Q: How does a binder grip a site made largely of loops, where exposed backbone and a few greasy side chains lie among charged ones? The target is a cupredoxin domain-containing protein from Castellaniella, and the binder is a helical miniprotein of 70 residues.

Target: MPAHAPAHTPAHAQEHAQPERVIEIAMDDAMRFHPDRIPVRPGETVRLRLHNAGRLAHEFVLGKPDEILAHAQEMRAHPGMPAHHEANALTLEPGRSGELVWTFAQPGTLDFACTIPGHYEAGMRGRFLIE

Starting binder: QIEEEFKELLKEFGFENFSKEEKKEVVEDVLLFFDRLIENGKEGMSIDEYIEIVYEFLKEQLLRIVKRRR

Predicted complex (target, then binder):
Amino acid sequence: MPAHAPAHTPAHAQEHAQPERVIEIAMDDAMRFHPDRIPVRPGETVRLRLHNAGRLAHEFVLGKPDEILAHAQEMRAHPGMPAHHEANALTLEPGRSGELVWTFAQPGTLDFACTIPGHYEAGMRGRFLIE
Amino acid sequence: QIEEEFKELLKEFGFENFSKEEKKEVVEDVLLFFDRLIENGKEGMSIDEYIEIVYEFLKEQLLRIVKRRR
């Protein structure tokens, strides 16, 4: 007996844009993202592949400046929290990789940063240019 | 006072007993970090703010080396 595929319903989760593009971003102990300026188009959905090439834990937090600041304050309030994964954020231990899928809905810019204390101040930030 | 705090930190983590390679690794990482901090730090940061950030980064490096040996 053939398996009954639900041929008329699997598209509902697939009606959302699938990632057309993979963007690889490395993080290192020089407090940099590579690349740190990334052009994307409004409406584009991308798969962000993040790799921590360093010997320290690093974080990728995506958001507007005030959202990144709020995340930094949360980190400071809970020192030693284990690595975690949120819709807009990843904490990666040394040598680990992770992925976020994101749709850049509106023109403008969207920032990303490591909010581990000291790392942001040392310049561990970047931005998407949505143009 | 600042010198004493850094010396106490190094002593706490047993920096004297690190291998030459480990000592070099810590020093090079801290120097690079400080260079990045100077380049990217907010206008008007006080000397005390720079020192506090560097102190915490040094601590992070020392802890990393100690944990790696486990």

A: It has to cover the nonpolar surface while giving polar groups partners to replace the water they lose. All structures and binding changes here come from a computational assessment of predicted interfaces, not from measurement.

Q: Could Leu32 to Ile with Arg64 to Ser boost the binder's predicted affinity?

A: Yes, it likely boosts binding greatly, and this candidate becomes the incumbent, the design that further mutations build on. Position 32, in helix 2, rests against target Ala30 either way. In helix 3, Arg64 lies against target Arg55 and Leu56, whereas serine hydrogen-bonds to the Arg55 backbone. Separating two positive charges plausibly helps. Binder Arg36 also gains backbone bonds to target Met31 and Ala122.

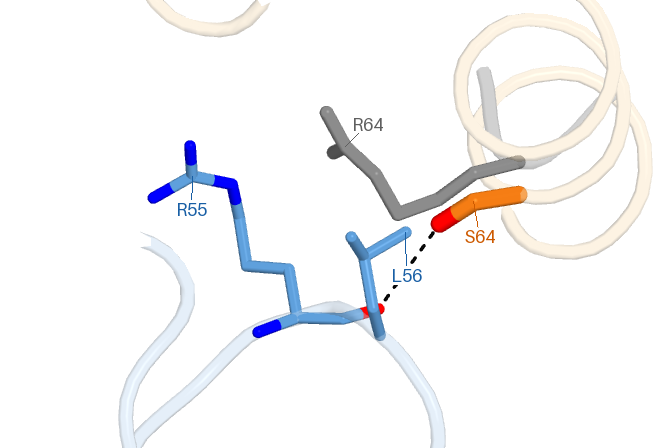
Arg64 to Ser near target Arg55 and Leu56, with the old side chain gray, the new one orange and target residues blue. In every panel, a dashed line is a polar contact in that particular model; a bond that most other predictions lack is treated as absent in the text.

Q: Would Ile32 to Leu with Asn40 to Ser be expected to bind better or worse than the incumbent?

A: Neither; predicted binding is about the same, so the incumbent stays. Leucine still touches target Ala30. Ser40, in helix 2, keeps asparagine's bond to the target Ala122 backbone but loses Gly123 and Arg125. The tolerance of leucine hints that Ser64 matters more to the earlier gain.

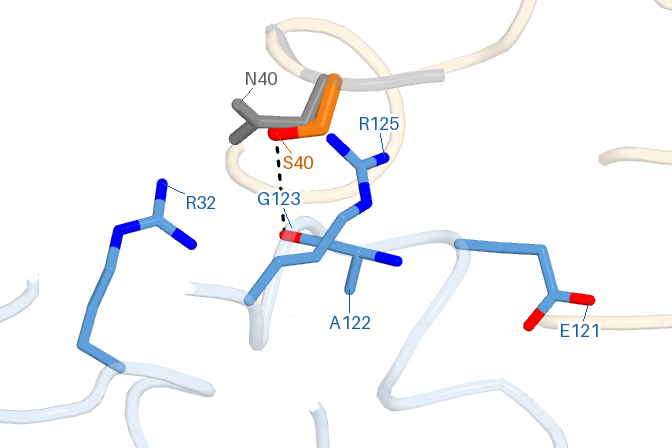
Asn40 to Ser beside target Ala122, Gly123 and Arg125.

Q: What's the verdict on Phe33 to Ile with Arg36 to Tyr?

A: Unfavorable: much weaker predicted binding. In the incumbent's helix 2, Phe33 covers target Met31, Gly118 and Ala122, while Arg36 bonds to the backbone of target Ala30, Met31, Ala122 and Gly123. Tyrosine probably cannot replace arginine's spread of hydrogen-bond donors, but this candidate has no reliable placement to inspect.

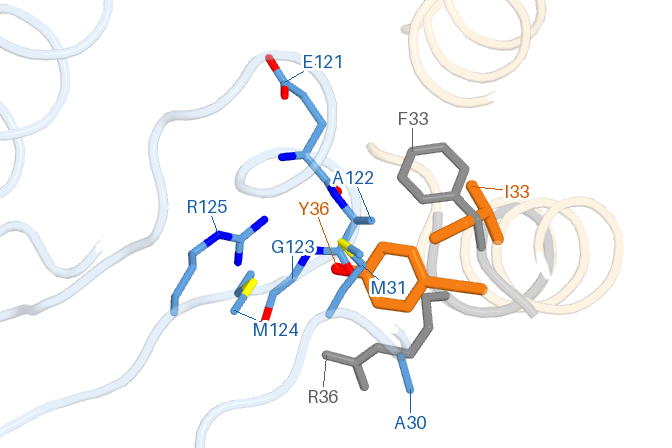
Phe33 to Ile and Arg36 to Tyr, overlaid on the incumbent's pose near target Ala30, Met31 and Ala122.

Q: Could Asn40 to Ser with Phe57 to Tyr strengthen modelled binding?

A: No, it likely reduces binding sharply. Phe57, in helix 3, touches target Met31 and Leu56, but tyrosine keeps only Leu56. Ser40 again loses target Gly123 and Arg125, and binder Arg36 sheds most of its backbone bonds. Since Ser40 is tolerated in an earlier candidate, the likelier culprit is tyrosine's hydroxyl in a nonpolar spot.

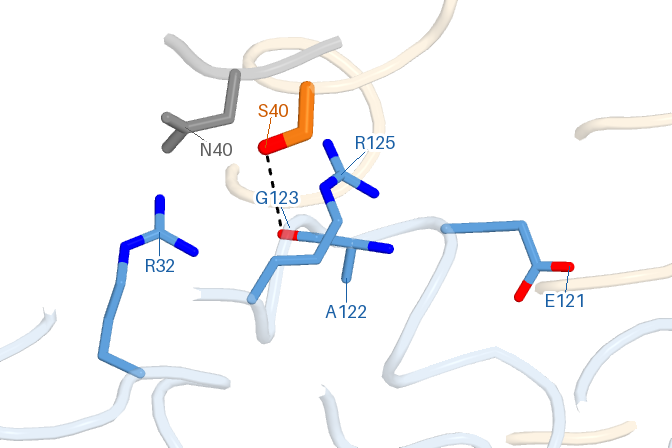
Asn40 to Ser among target Arg32, Ala122, Gly123 and Arg125.

Q: Would Glu25 to Gln with Glu60 to Arg fare better or worse?

A: Far worse than the incumbent, by prediction. Gln25, in helix 2, still touches target Arg55 but gives up the salt bridge. Glu60, in helix 3, contacts target Leu56 and hydrogen-bonds to His119; arginine lies against Ile116 and Pro117 instead. Each mutation removes a polar partnership, so either could be responsible.

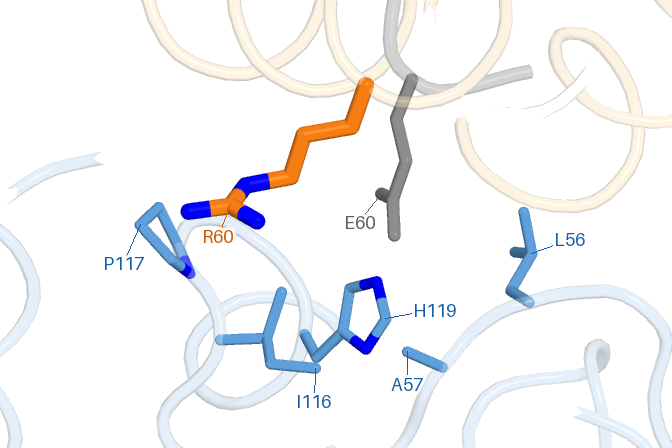
Glu60 to Arg near target Ile116, Pro117 and His119.

Q: What's the verdict on Ile32 to Lys with Arg68 to Ala?

A: Unfavorable: weaker computed binding. Lys32 leaves target Ala30 and finds no lasting partner. Ala68, in helix 3, removes a positive charge beside target Arg55 but scarcely reaches that residue, and binder Ser64 loses its backbone bond. The lost contacts may outweigh any relief from repulsion.

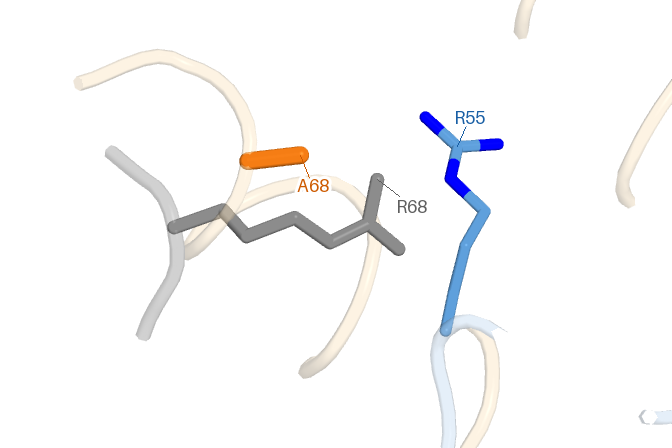
Arg68 to Ala beside target Arg55.

Q: Could Phe33 to Ser with Glu60 to Asp raise predicted affinity?

A: No, it likely lowers it. Asp60 retains the contact with target Leu56 and the bond to His119, though it no longer packs against that histidine. Ser33 only grazes target Met31 and Ala122, which the phenyl ring covers. Lost nonpolar burial is a reasonable explanation, though the shorter acid may contribute.

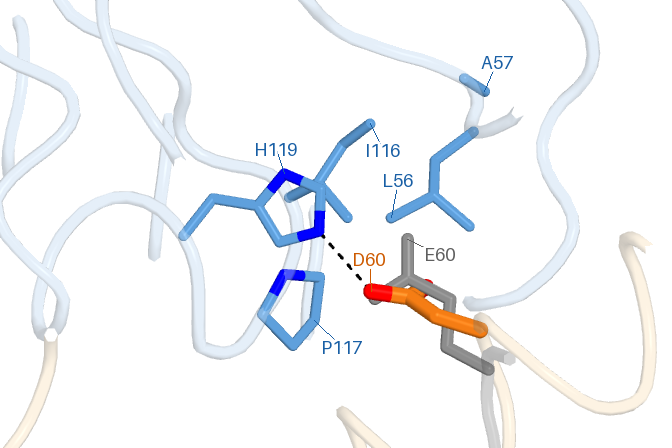
Glu60 to Asp near target Leu56 and His119.

Q: Would Arg36 to Lys with Glu60 to Pro come out better or worse?

A: Much worse in predicted binding. Lys36 remains near the like charge of target Arg32 while making none of arginine's backbone bonds. Pro60 loses the bond to target His119 and hardly meets Leu56. Proline also lacks the amide hydrogen a helix relies on, so it may distort helix 3.

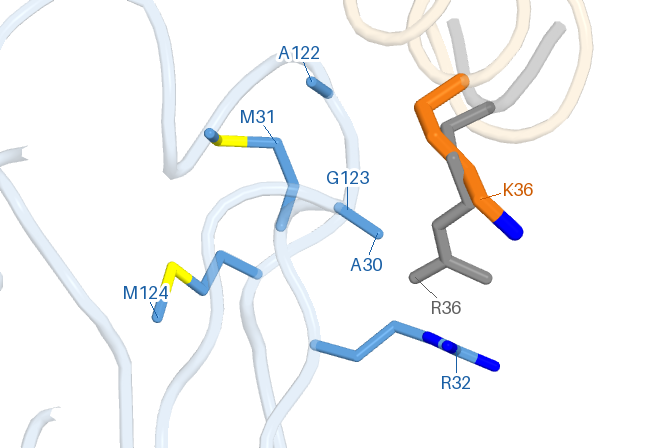
Arg36 to Lys near target Ala30, Arg32 and Ala122.

Q: What's the verdict on Leu37 to Lys with Phe57 to Leu?

A: Unfavorable: binding is expected to be far weaker. Leu37, in helix 2, leans on target Glu121, so lysine might seem a natural partner, while leucine at 57 offers target Met31 and Leu56 less surface than a ring. The predicted complex is too uncertain to show what either new side chain does.

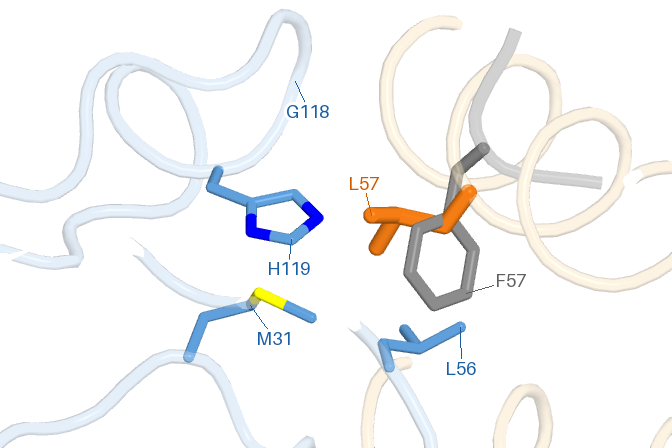
Phe57 to Leu near target Met31 and Leu56.

Q: Could Phe33 to Tyr with Leu37 to Gln improve computed binding?

A: No, it likely weakens binding greatly, and no dependable arrangement emerges. Both mutations add polar groups where the incumbent uses hydrocarbon against target Met31, Gly118, Glu121 and Ala122. Burying those groups without partners could be costly.

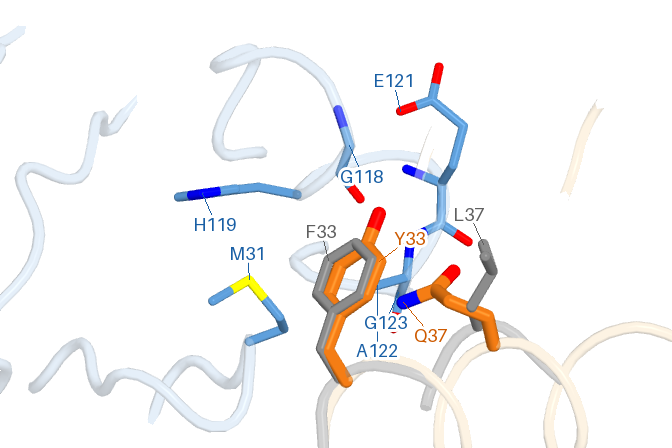
Phe33 to Tyr and Leu37 to Gln, overlaid on the incumbent's pose near target Met31, Gly118 and Glu121.

Q: Would Gly41 to Asn with Arg68 to Glu do better or worse?

A: Worse than the incumbent, the prediction says. Asn41, in a loop, bonds to the backbone of target Glu121, which glycine only brushes, and Glu68 turns a like-charge pairing with target Arg55 into a salt bridge. However, binder Asp29 loses its own bridge to Arg55, and Asn40 its bond to target Arg125. The new interactions may displace more useful ones.

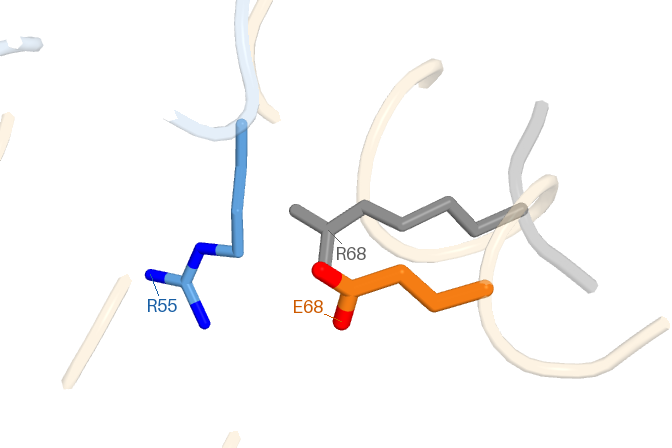
Arg68 to Glu beside target Arg55.

Q: What's the verdict on Glu25 to Asp with Arg36 to Val?

A: Unfavorable: far weaker modelled binding, with no trustworthy docking geometry. Aspartate has less reach toward target Arg55, and valine's side chain cannot hydrogen-bond to the target backbone as arginine's does. Both explanations are inferences from the incumbent's contacts.

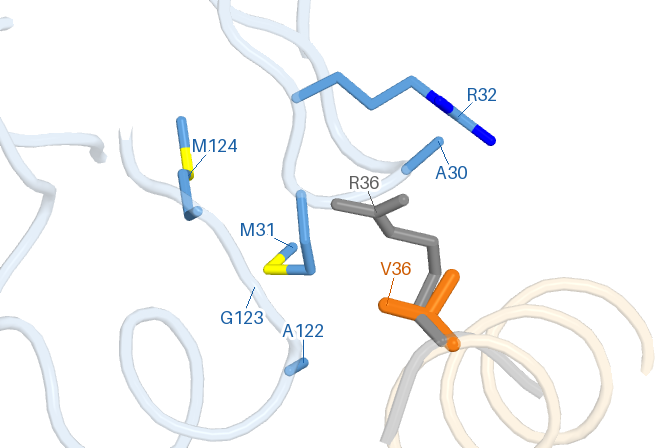
Arg36 to Val, overlaid on the incumbent's pose near target Ala30, Met31, Ala122 and Gly123.

Q: Could the binder's Glu56 to Leu with Glu60 to Gln boost predicted affinity?

A: Yes, it likely boosts binding, making this the new incumbent. Glu56, in helix 3, has no stable partner, whereas leucine reaches target Pro79. Gln60 keeps the bond to target His119 and adds one to the Pro117 backbone, as an amide can donate a hydrogen bond where a carboxylate cannot. Binder Glu49 also gains a salt bridge to target Arg76, and Ile53 settles against that arginine. The two mutations' shares cannot be separated.

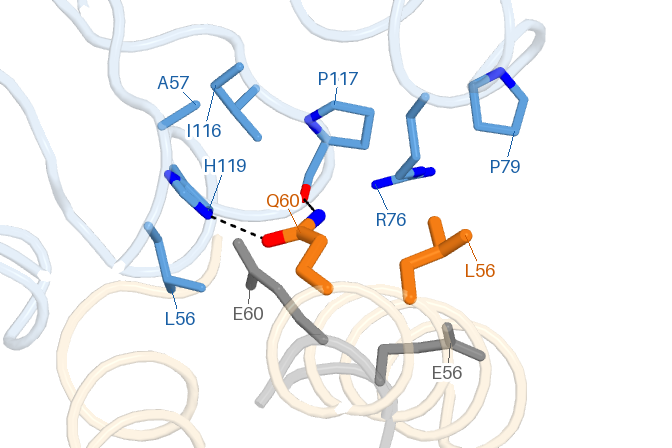
Glu56 to Leu and Glu60 to Gln near target Arg76, Pro79, Pro117 and His119.

Q: Would Glu22 to Asp with Ile53 to Val fare better or worse than this incumbent?

A: Worse in predicted binding. Position 22, in helix 2, makes no persistent target contact with either acid. Val53, in helix 3, keeps target Gly118 and Glu121 but loses Arg76, so isoleucine's extra carbon may matter. Both replacements also tend to suit helices less well.

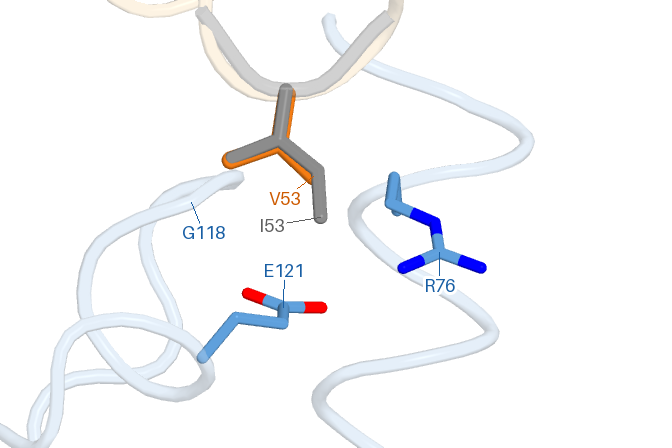
Ile53 to Val near target Arg76, Gly118 and Glu121.

Q: What's the verdict on Asp48 to Glu with Gln61 to Val?

A: Favorable: stronger predicted binding, and this candidate takes over as incumbent. Both positions lie in helix 3. Val61 packs against target Leu56, which glutamine only skims, and binder Phe57 regains contact with target Met31. A more continuous nonpolar patch may explain the gain. Neither acid at 48 holds a target contact, although glutamate could steady the helix.

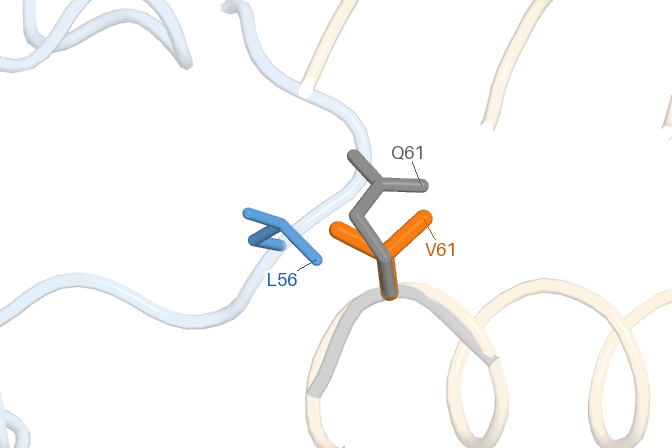
Gln61 to Val beside target Leu56.

Q: Could Gln60 to Glu with Ser64 to Tyr tighten modelled binding?

A: No, it likely reduces binding. Glu60 keeps the bond to target His119 but loses the one to the Pro117 backbone. Tyr64 lies against target Arg55 and Leu56 in place of serine's backbone bond, and binder Arg36 loses its bonds to target Ala122 and Gly123. Added packing apparently fails to repay those losses.

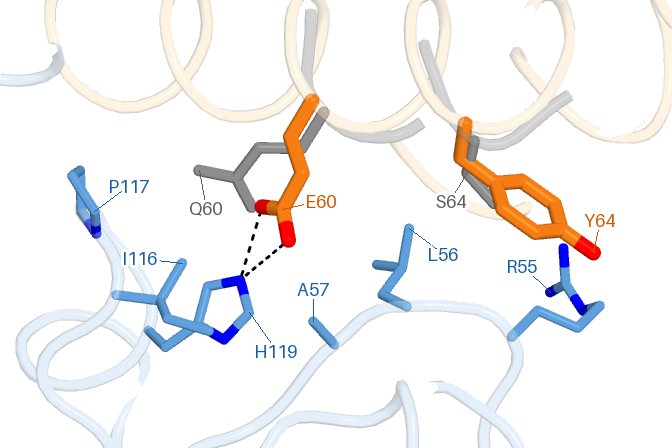
Gln60 to Glu and Ser64 to Tyr near target Arg55, Leu56, Pro117 and His119.

Q: Would the binder's Asp29 to Glu with Arg36 to Ser do better or worse?

A: Worse than the incumbent in computed binding. Glu29, in helix 2, loses the salt bridge to target Arg55 and presses against the target's own Asp29, a like charge. Ser36 touches target Met31 but keeps only the Ala30 bond from arginine's network. Either change could account for the drop.

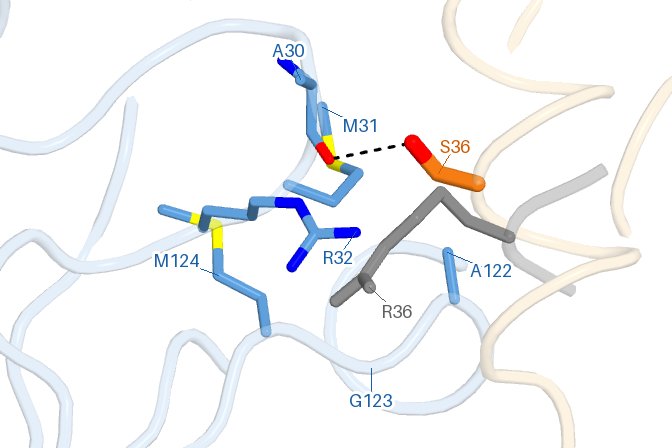
Arg36 to Ser near target Ala30, Met31 and Ala122.

Q: What's the verdict on Leu37 to Phe with Glu49 to Ala?

A: Unfavorable: much weaker expected binding. Ala49, in helix 3, forfeits the salt bridge to target Arg76, and binder Lys42 comes near the like charge of target Arg125. Phe37 touches target Glu121 and Ala122 just as leucine does, so its contacts do not reveal whether the added bulk hurts.

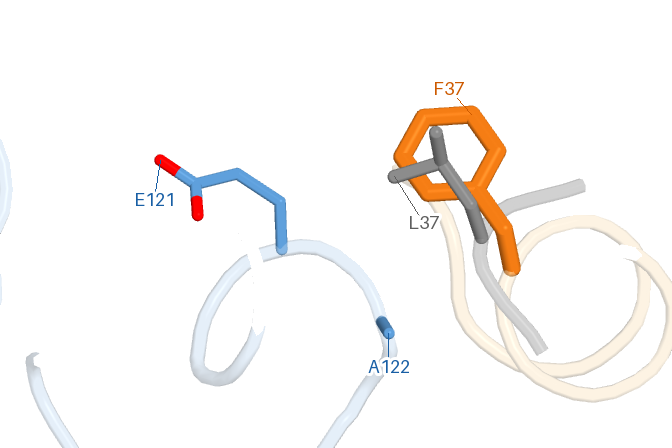
Leu37 to Phe beside target Glu121 and Ala122.

Q: Which design comes out best overall?

A: The one carrying Leu32 to Ile, Asp48 to Glu, Glu56 to Leu, Glu60 to Gln, Gln61 to Val and Arg64 to Ser. It is predicted to bind far better than the start, and its interface is modelled with confidence.

Final binder: QIEEEFKELLKEFGFENFSKEEKKEVVEDVLIFFDRLIENGKEGMSIEEYIEIVYLFLKQVLLSIVKRRR

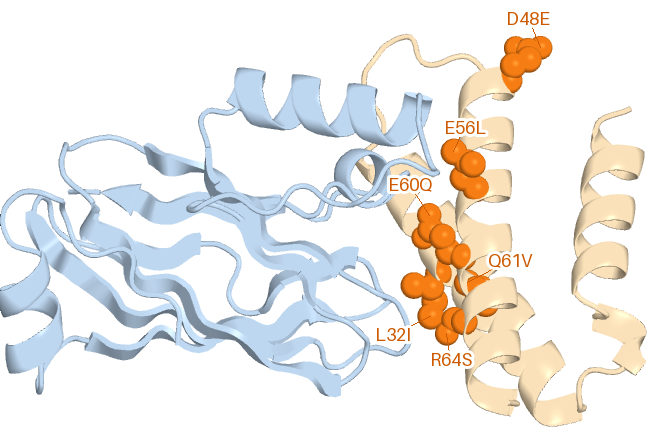
The whole final complex, with the target pale blue, the binder pale orange and side chains that differ from the start as orange spheres.

Q: So what does this target want from a binder?

A: The mutations come in pairs, so preferences at single positions are inferences. The predictions favor a nonpolar center: binder Phe33 and Phe57 over target Met31, Val61 on target Leu56, Leu37 and Ile53 along target Glu121, and binder Leu56 on target Pro79. Isoleucine or leucine serves at binder position 32.

Around that center, they favor hydrogen bonds to the target's exposed backbone, from binder Arg36 spanning two stretches of chain, Gln60 at target Pro117 and a small Ser64 at target Arg55. Binder position 40 appears more forgiving. Acids at binder positions 25 and 29 pair with target Arg55, and one at 49 pairs with target Arg76.

They disfavor candidates that shrink or add hydroxyls to the two phenylalanines, replace Arg36, lose position 60's bond to target His119, or give up existing salt bridges, even when a new one appears in exchange.